A glutamate projects from a helix of the HTH-type transcriptional activator HxlR of Methanomicrobia, placing a negative charge among leucine, isoleucine and methionine side chains. This mixed surface is the target of a 79-residue helical minibinder. Every structure and effect described here is computed, and none comes from a binding experiment.

Target sequence: MQKESKRCTMYEDDICLCSIEGIMGILSKKWALLIISAIGNNQKLRYNELEKKLDKISPKTLADRLKELENANIIKRESFAQIPPRVEYSLTKEGAELRDAVMPLIKWVSLKDAQR

Starting binder: NKELEEELEFLAENLKRAERAIKYTKDFIDNLYELAAILDSPWIRMMIRSGKELLEIVERIKKKVEEEYEETLKEYLSQ

In silico complex, binder last:
Amino acid sequence: MQKESKRCTMYEDDICLCSIEGIMGILSKKWALLIISAIGNNQKLRYNELEKKLDKISPKTLADRLKELENANIIKRESFAQIPPRVEYSLTKEGAELRDAVMPLIKWVSLKDAQR
Amino acid sequence: NKELEEELEFLAENLKRAERAIKYTKDFIDNLYELAAILDSPWIRMMIRSGKELLEIVERIKKKVEEEYEETLKEYLSQ
Repeated sequence: MQKESKRCTMYEDDICLCSIEGIMGILSKKWALLIISAIGNNQKLRYNELEKKLDKISPKTLADRLKELENANIIKRESFAQIPPRVEYSLTKEGAELRDAVMPLIKWVSLKDAQR
Repeated sequence: NKELEEELEFLAENLKRAERAIKYTKDFIDNLYELAAILDSPWIRMMIRSGKELLEIVERIKKKVEEEYEETLKEYLSQ
């Protein structure tokens, strides 16, 4: 799959169209970015903590988004065999890299605006 | 000419990719606007601006692919 160097339409030699399509297919889903950010900001979160932080998300939508992000290897789900059972969500390495890639823009703009 | 036919197929596929990327980017921006109505956050506003900049980039990419397709088609038809 990774094999042949596929021709890719490059923008300014740094950005490949295939990469833009891939990442935006994940990020375009409603709530996806907020879920990634919430989990990243808190290292790990349980389902009910996510539901509380993401006010007005339906339980079905939250469950669907979590499954999609897990399948894309952006988040991981851990179950602990305890009483009562405990389930936690955290970012994978790939998910942390994604979050880090989008958060610097917010910080840069905030610093610039705070200066004047 | 087989090489030109393969190039046309590649460019047509990339045009479809660009169209999907544009749609996804617009959906991303729309979702952020909907969220801004619920969560008043500077980072949501920044992400909207970044999404709009990305949309401009993908639209420029689409235009470049369209130009390459038209040039290649013209060459192919001149065979």

That glutamate is target E21, and at the start it forms salt bridges with R17 and R20 on the binder's first helix. Further along, binder Y24 and F28 lie against target M24, while the second helix reaches from target Y11 to target V109. Below, target residues are always identified as such, and all others belong to the binder. Each round starts from the best design so far and is judged against it, and only improvements are carried forward.

What happens when L35A, I38D and M46R are made together? They are expected to enhance affinity, and all three are kept. The binder shifts, and position 35 on the first helix leaves target W31 and L34 to rest against target W108. Where I38 has no stable partner, D38 hydrogen-bonds to that tryptophan and forms a salt bridge with target K112. On the second helix, R46 gives up the methionine's contacts with target L105, I106 and V109. The small alanine may let the aspartate reach its partners, though the round cannot separate their effects.

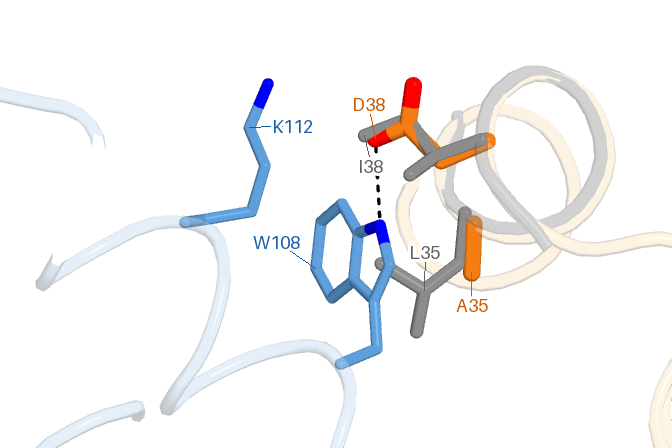
L35A and I38D near target W108 and K112, with the old binder laid onto the new pose, old side chains gray, new ones orange and target residues blue. Each close-up shows one of several predicted models, with close polar atoms joined by dashes; a bond that most other predictions lack is treated as absent in the text.

How does the design respond to F28Y with V65L? Predicted affinity rises, so both mutations stay. Y28 retains the phenylalanine's contacts with target M24, L27 and L105, while position 65 on the second helix trades target Y11 for a faint contact with target L17. Neither change clearly explains the gain, which may come from new packing elsewhere: L32 meets target L105, I44 meets target P104 and M47 meets target V102.

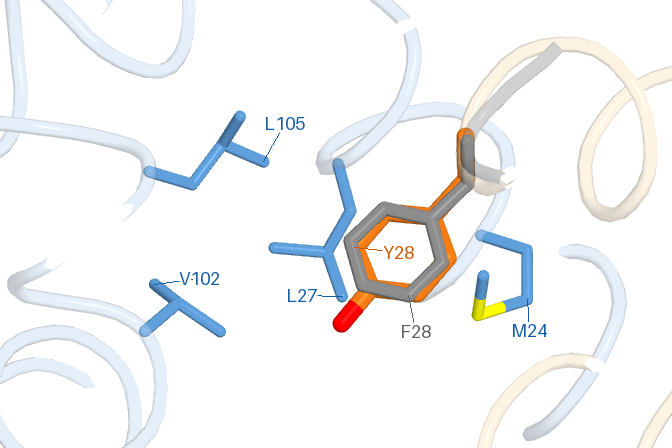
F28Y among target M24, L27, V102 and L105.

What do A18Q, D27S and A35Y do? The set is expected to reduce affinity sharply. Beforehand, A18 sits against target L17, A35 sits against target W108, and D27 grazes target S28. The variant cannot be placed reliably on the target, so crowding at the two alanine sites is only a plausible explanation.

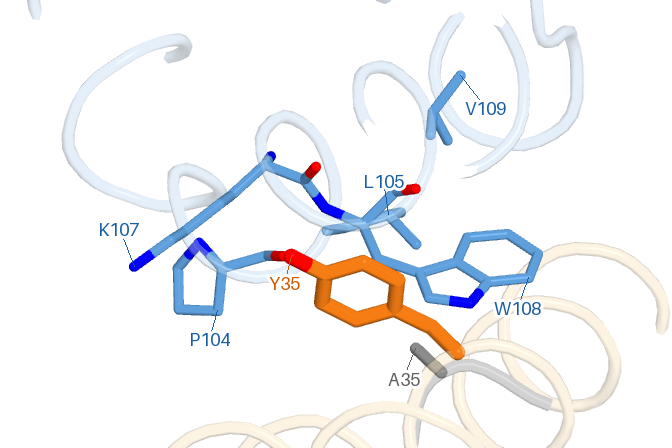
A35Y laid onto the earlier pose, beside target P104, L105, K107, W108 and V109.

What follows from N31Y and I61W? This pair is expected to reduce affinity. Y31 settles against target W108 and V109, and W61 adds target T9, M10 and C16 to the isoleucine's partners, target Y11 and L17. However, T25 loses target M24 and Y28 loses target L105. The large rings may gain their contacts at the expense of the central fit.

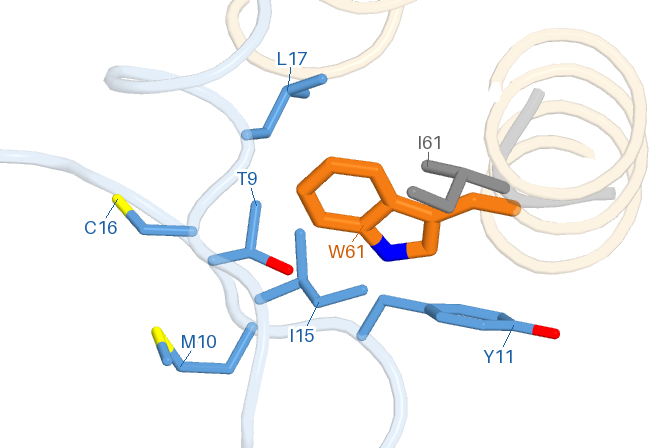
I61W with target T9, M10, Y11, I15, C16 and L17.

How does Y24D fare on its own? The model predicts reduced affinity. The tyrosine lies across target E21, M24 and G25, whereas the aspartate loses the glutamate and reaches target S28. A glycine leaves a helix surface open for a broad ring to cover. A short carboxylate probably covers it poorly, and may also be repelled by target E21.

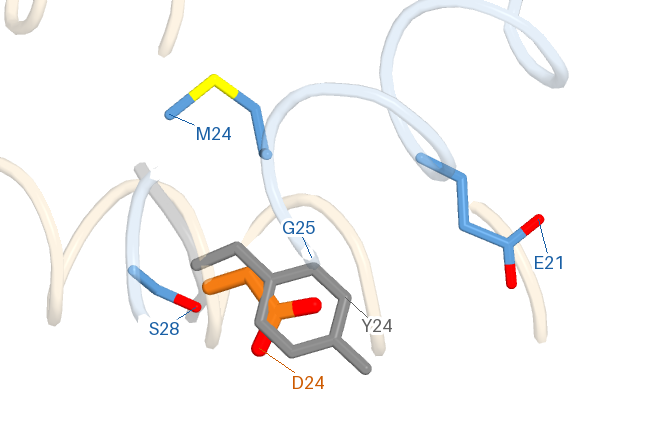
Y24D opposite target E21, M24, G25 and S28.

What about E13T? Affinity is expected to stay about the same, and E13 remains. Neither side chain makes lasting contact with the target from this spot on the first helix. Neighboring N14 loses its hydrogen bond to target T9, apparently at little cost.

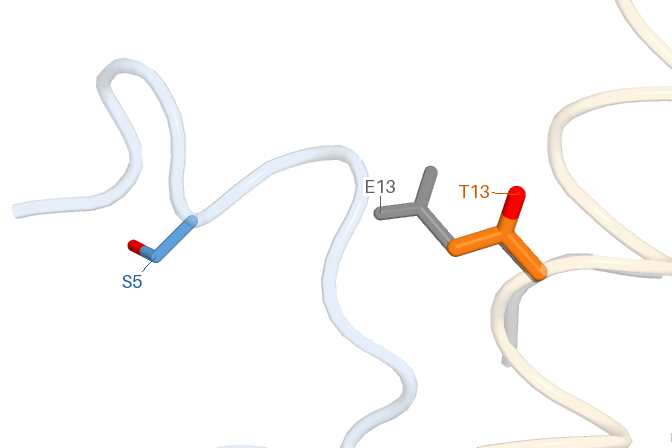
E13T, shown with target S5.

Where do D27H and Y28L lead? A large reduction in affinity is expected. H27, like the aspartate, only brushes target S28. L28 still meets target M24 and L27 but no longer reaches target L105, which L32 also loses, and M47 parts from target P104. An aromatic ring at 28 may be needed to span the two target helices, although the histidine could share the blame.

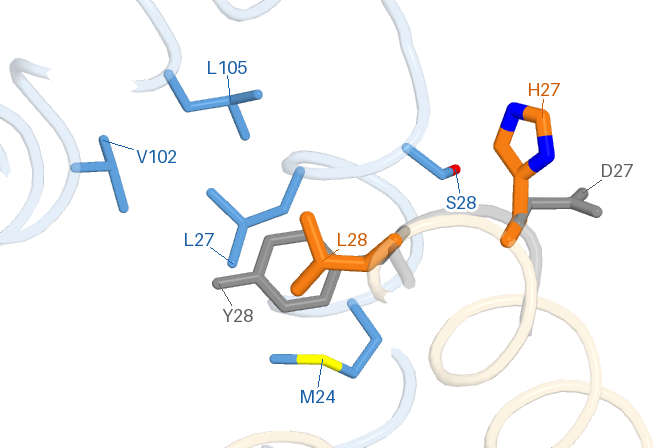
Y28L and D27H near target M24, L27, S28, V102 and L105.

What is the combined effect of Y24D, Y28F and A35I? Together they are expected to reduce affinity greatly. In a shifted pose, D24 loses target E21, F28 lacks the tyrosine's contact with target L105, and both I35 and E34 come away from target W108. Y24D is already unfavorable alone, and the branched isoleucine may add to the damage by fitting poorly where alanine sits.

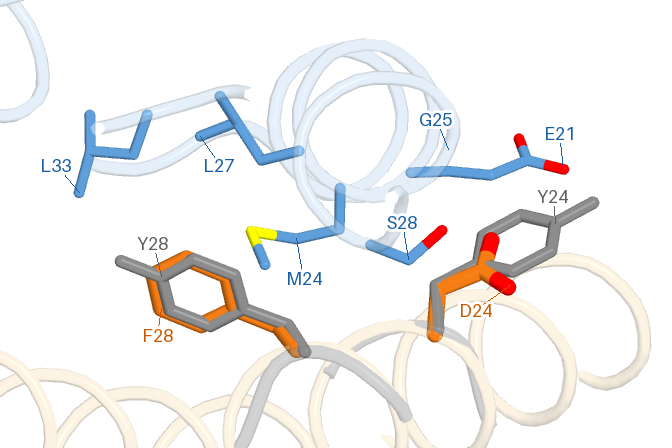
Y28F and Y24D with target E21, M24, G25, L27, S28 and L33, the old binder laid onto the new pose.

How do R17N, Y24W and N31T turn out? Predicted affinity falls steeply, and no dependable pose emerges. The round replaces an arginine that lies along target L17 and C18 and pairs with target E21, the tyrosine over target G25, and a lightly engaged asparagine. Losing the arginine's reach and charge is a reasonable suspect, but no single cause is established.

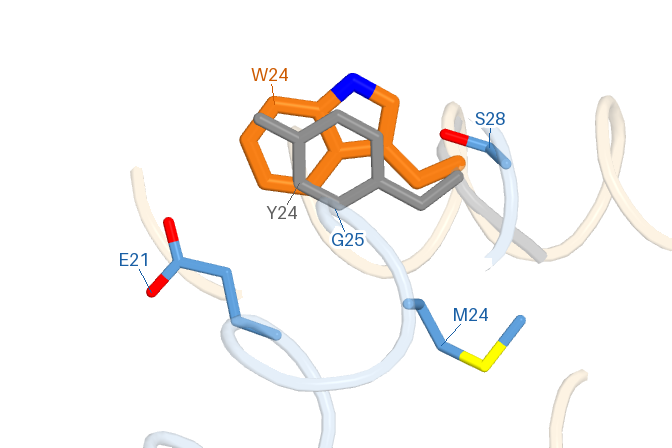
Y24W beside target E21, M24, G25 and S28.

What does the single mutation A21N do? It is expected to reduce affinity severely. A21 faces directly into the interface, against target E21, and the variant has no trustworthy pose to inspect. A likely difficulty is that asparagine would bury a polar amide without suitable hydrogen-bond partners.

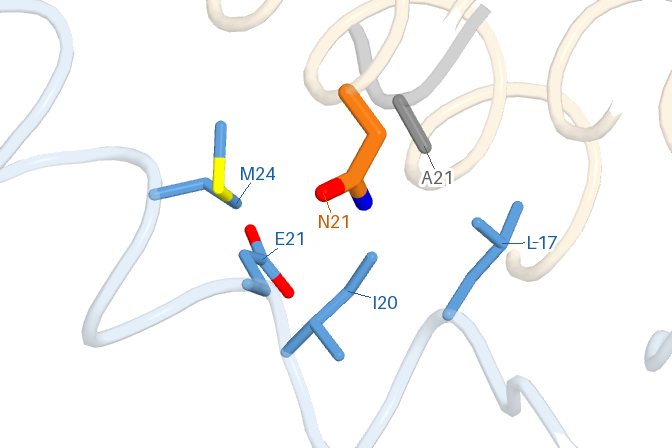
A21N with target L17, I20, E21 and M24.

What comes of combining A18T, Y24D and K64R? Much lower affinity is predicted, again without a reliable pose. K64 has no stable contact to lose, so suspicion falls on removing the Y24 ring and on pressing a branched threonine against target L17. Of these mutations, only Y24D has been examined alone.

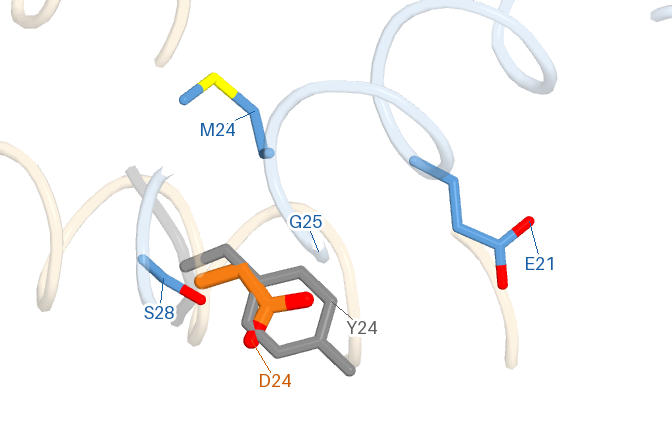
Y24D, shown with target E21, M24, G25 and S28.

How do M47L, I57R and K64R, all on the second helix, affect the design? They are expected to enhance affinity and join the best design so far. I57 only skims target I15, but R57 rests on it, forms salt bridges with target E12 and D14, and hydrogen-bonds to the backbone of target E12. R64 gains contact with target Y11, while L47 touches target V102 and P104 more lightly than methionine does. Pairing with the acidic patch may help, but the credit belongs to the set.

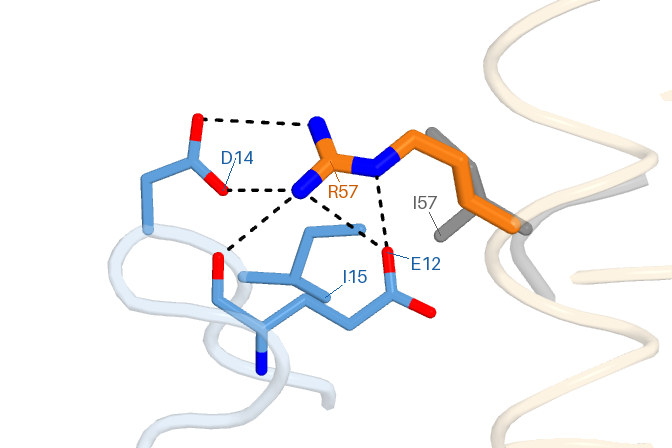
I57R near target E12, D14 and I15.

What results from R20S and R64T? Little change in affinity is expected, so both arginines stay. S20 replaces the salt bridge to target E21 with a hydrogen bond, and T64 lets go of target Y11. Neither arginine appears essential, perhaps in part because R17 still supplies a positive charge near the glutamate.

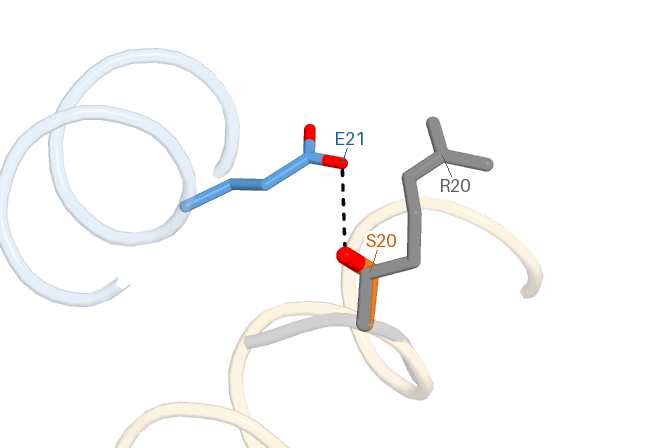
R20S beside target E21.

What does N31L bring? This mutation is expected to enhance affinity and is carried forward. The asparagine makes only glancing contact with target L27, S28, L105 and W108, whereas leucine nestles against target K30, L105 and W108. A nonpolar side chain of this length probably suits a space lined by a leucine, an indole ring and the hydrocarbon stem of a lysine.

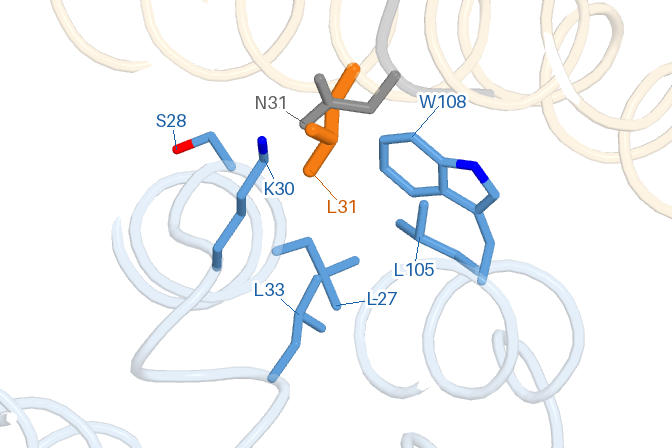
N31L among target L27, S28, K30, L33, L105 and W108.

How does a round of Y28W, E34D and E68D go? The expected result is a steep reduction in affinity. W28 keeps target M24, L27 and L105, but around it T25 loses target M24, L31 loses target K30 and L32 loses target L105. The shorter D34 forfeits the salt bridge to target K30 and scarcely reaches target W108. A new hydrogen bond from D68 to target Y11 does not compensate. Both the bulkier ring and the shortened acid at 34 may contribute.

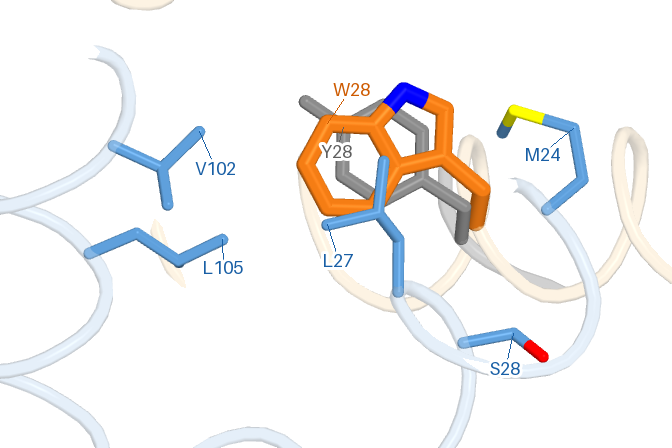
Y28W with target M24, L27, S28, V102 and L105.

What happens with A21I, W43E and R57L? Enhanced affinity is predicted, and the three are kept. I21 adds target L17 and I20 to the alanine's contact with target E21, which suggests that asparagine's problem there is polarity more than size. E43 stays against target P104, as the tryptophan does. L57 retains target I15 but gives up the salt bridge and hydrogen bond to target E12, so those seem dispensable in this combination.

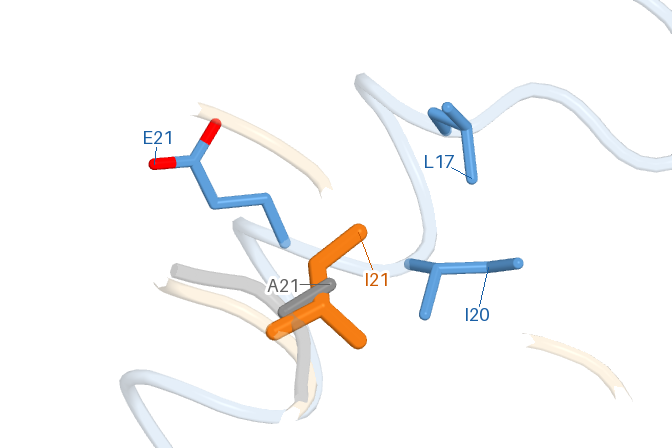
A21I beside target L17, I20 and E21.

What is the effect of L31V? It is expected to reduce affinity. Valine keeps the contact with target K30 but loses target L105 and W108. Since both side chains are nonpolar, the leucine's extra reach is the likely difference, perhaps aided by its greater preference for helices.

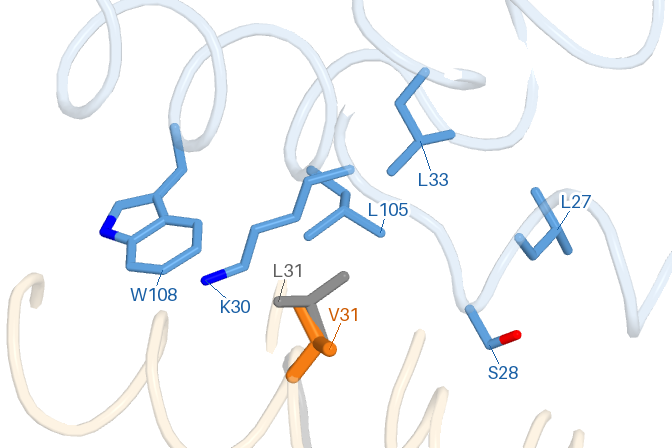
L31V among target L27, S28, K30, L33, L105 and W108.

How do E43D, L57F and R60H compare with the best design so far? Predicted affinity is essentially unchanged, and they are not adopted. D43 still meets target P104, F57 still meets target I15, and H60 offers target E12 a hydrogen bond in place of a salt bridge. Each position keeps its partner, which may explain the tolerance.

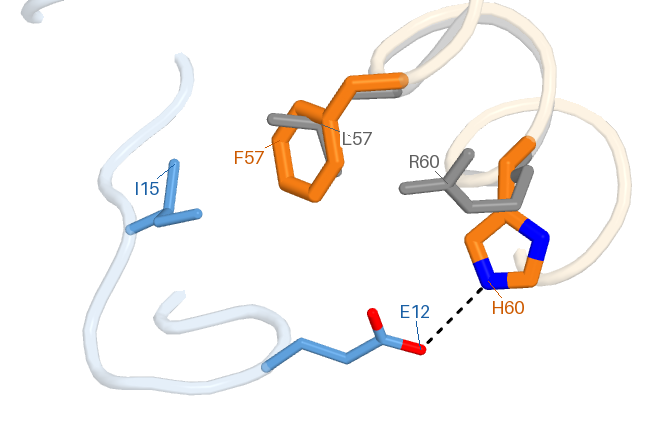
L57F and R60H near target E12 and I15.

The best design overall emerges from the A21I, W43E and R57L round, and also carries F28Y, N31L, L35A, I38D, M46R, M47L, K64R and V65L. It is predicted to bind far more strongly than the starting binder, through a confidently modelled interface.

Final binder: NKELEEELEFLAENLKRAERIIKYTKDYIDLLYEAAADLDSPEIRRLIRSGKELLELVERIKKRLEEEYEETLKEYLSQ

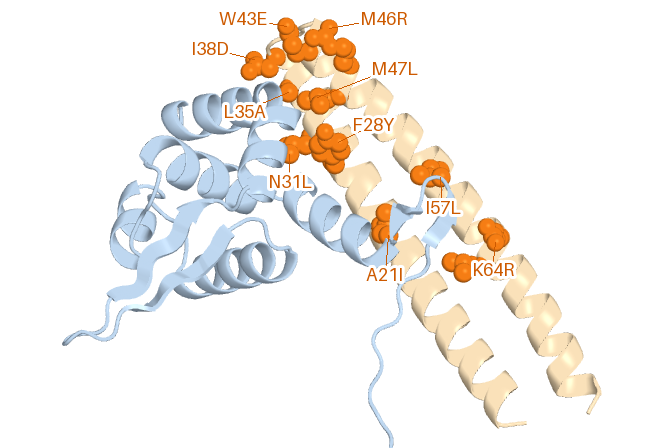
The final complex, with the target pale blue, the binder pale orange and side chains that differ from the start as orange spheres.

Against this target, the predictions favor a first helix with closely fitted nonpolar and aromatic side chains: isoleucine at 21 against target L17 and I20, tyrosine at 24 over target M24 and G25, tyrosine at 28 spanning target M24, L27 and L105, and leucine at 31 with alanine at 35 against target W108. Charged residues flank this strip, pairing R17 with target E21, E34 with target K30 and D38 with target K112. Single mutations support the choices at 24 and 31 most directly, while the others rest on combined changes.

The second helix adds contacts with target P104, I15 and E12, and seems to accept varied side chains at 43, 57 and 60. The predictions disfavor asparagine at 21, aspartate at 24 and a shorter side chain at 31. With less certainty, they also argue against enlarging the alanines at 18 and 35, shortening R17 or E34, and placing leucine or tryptophan at 28.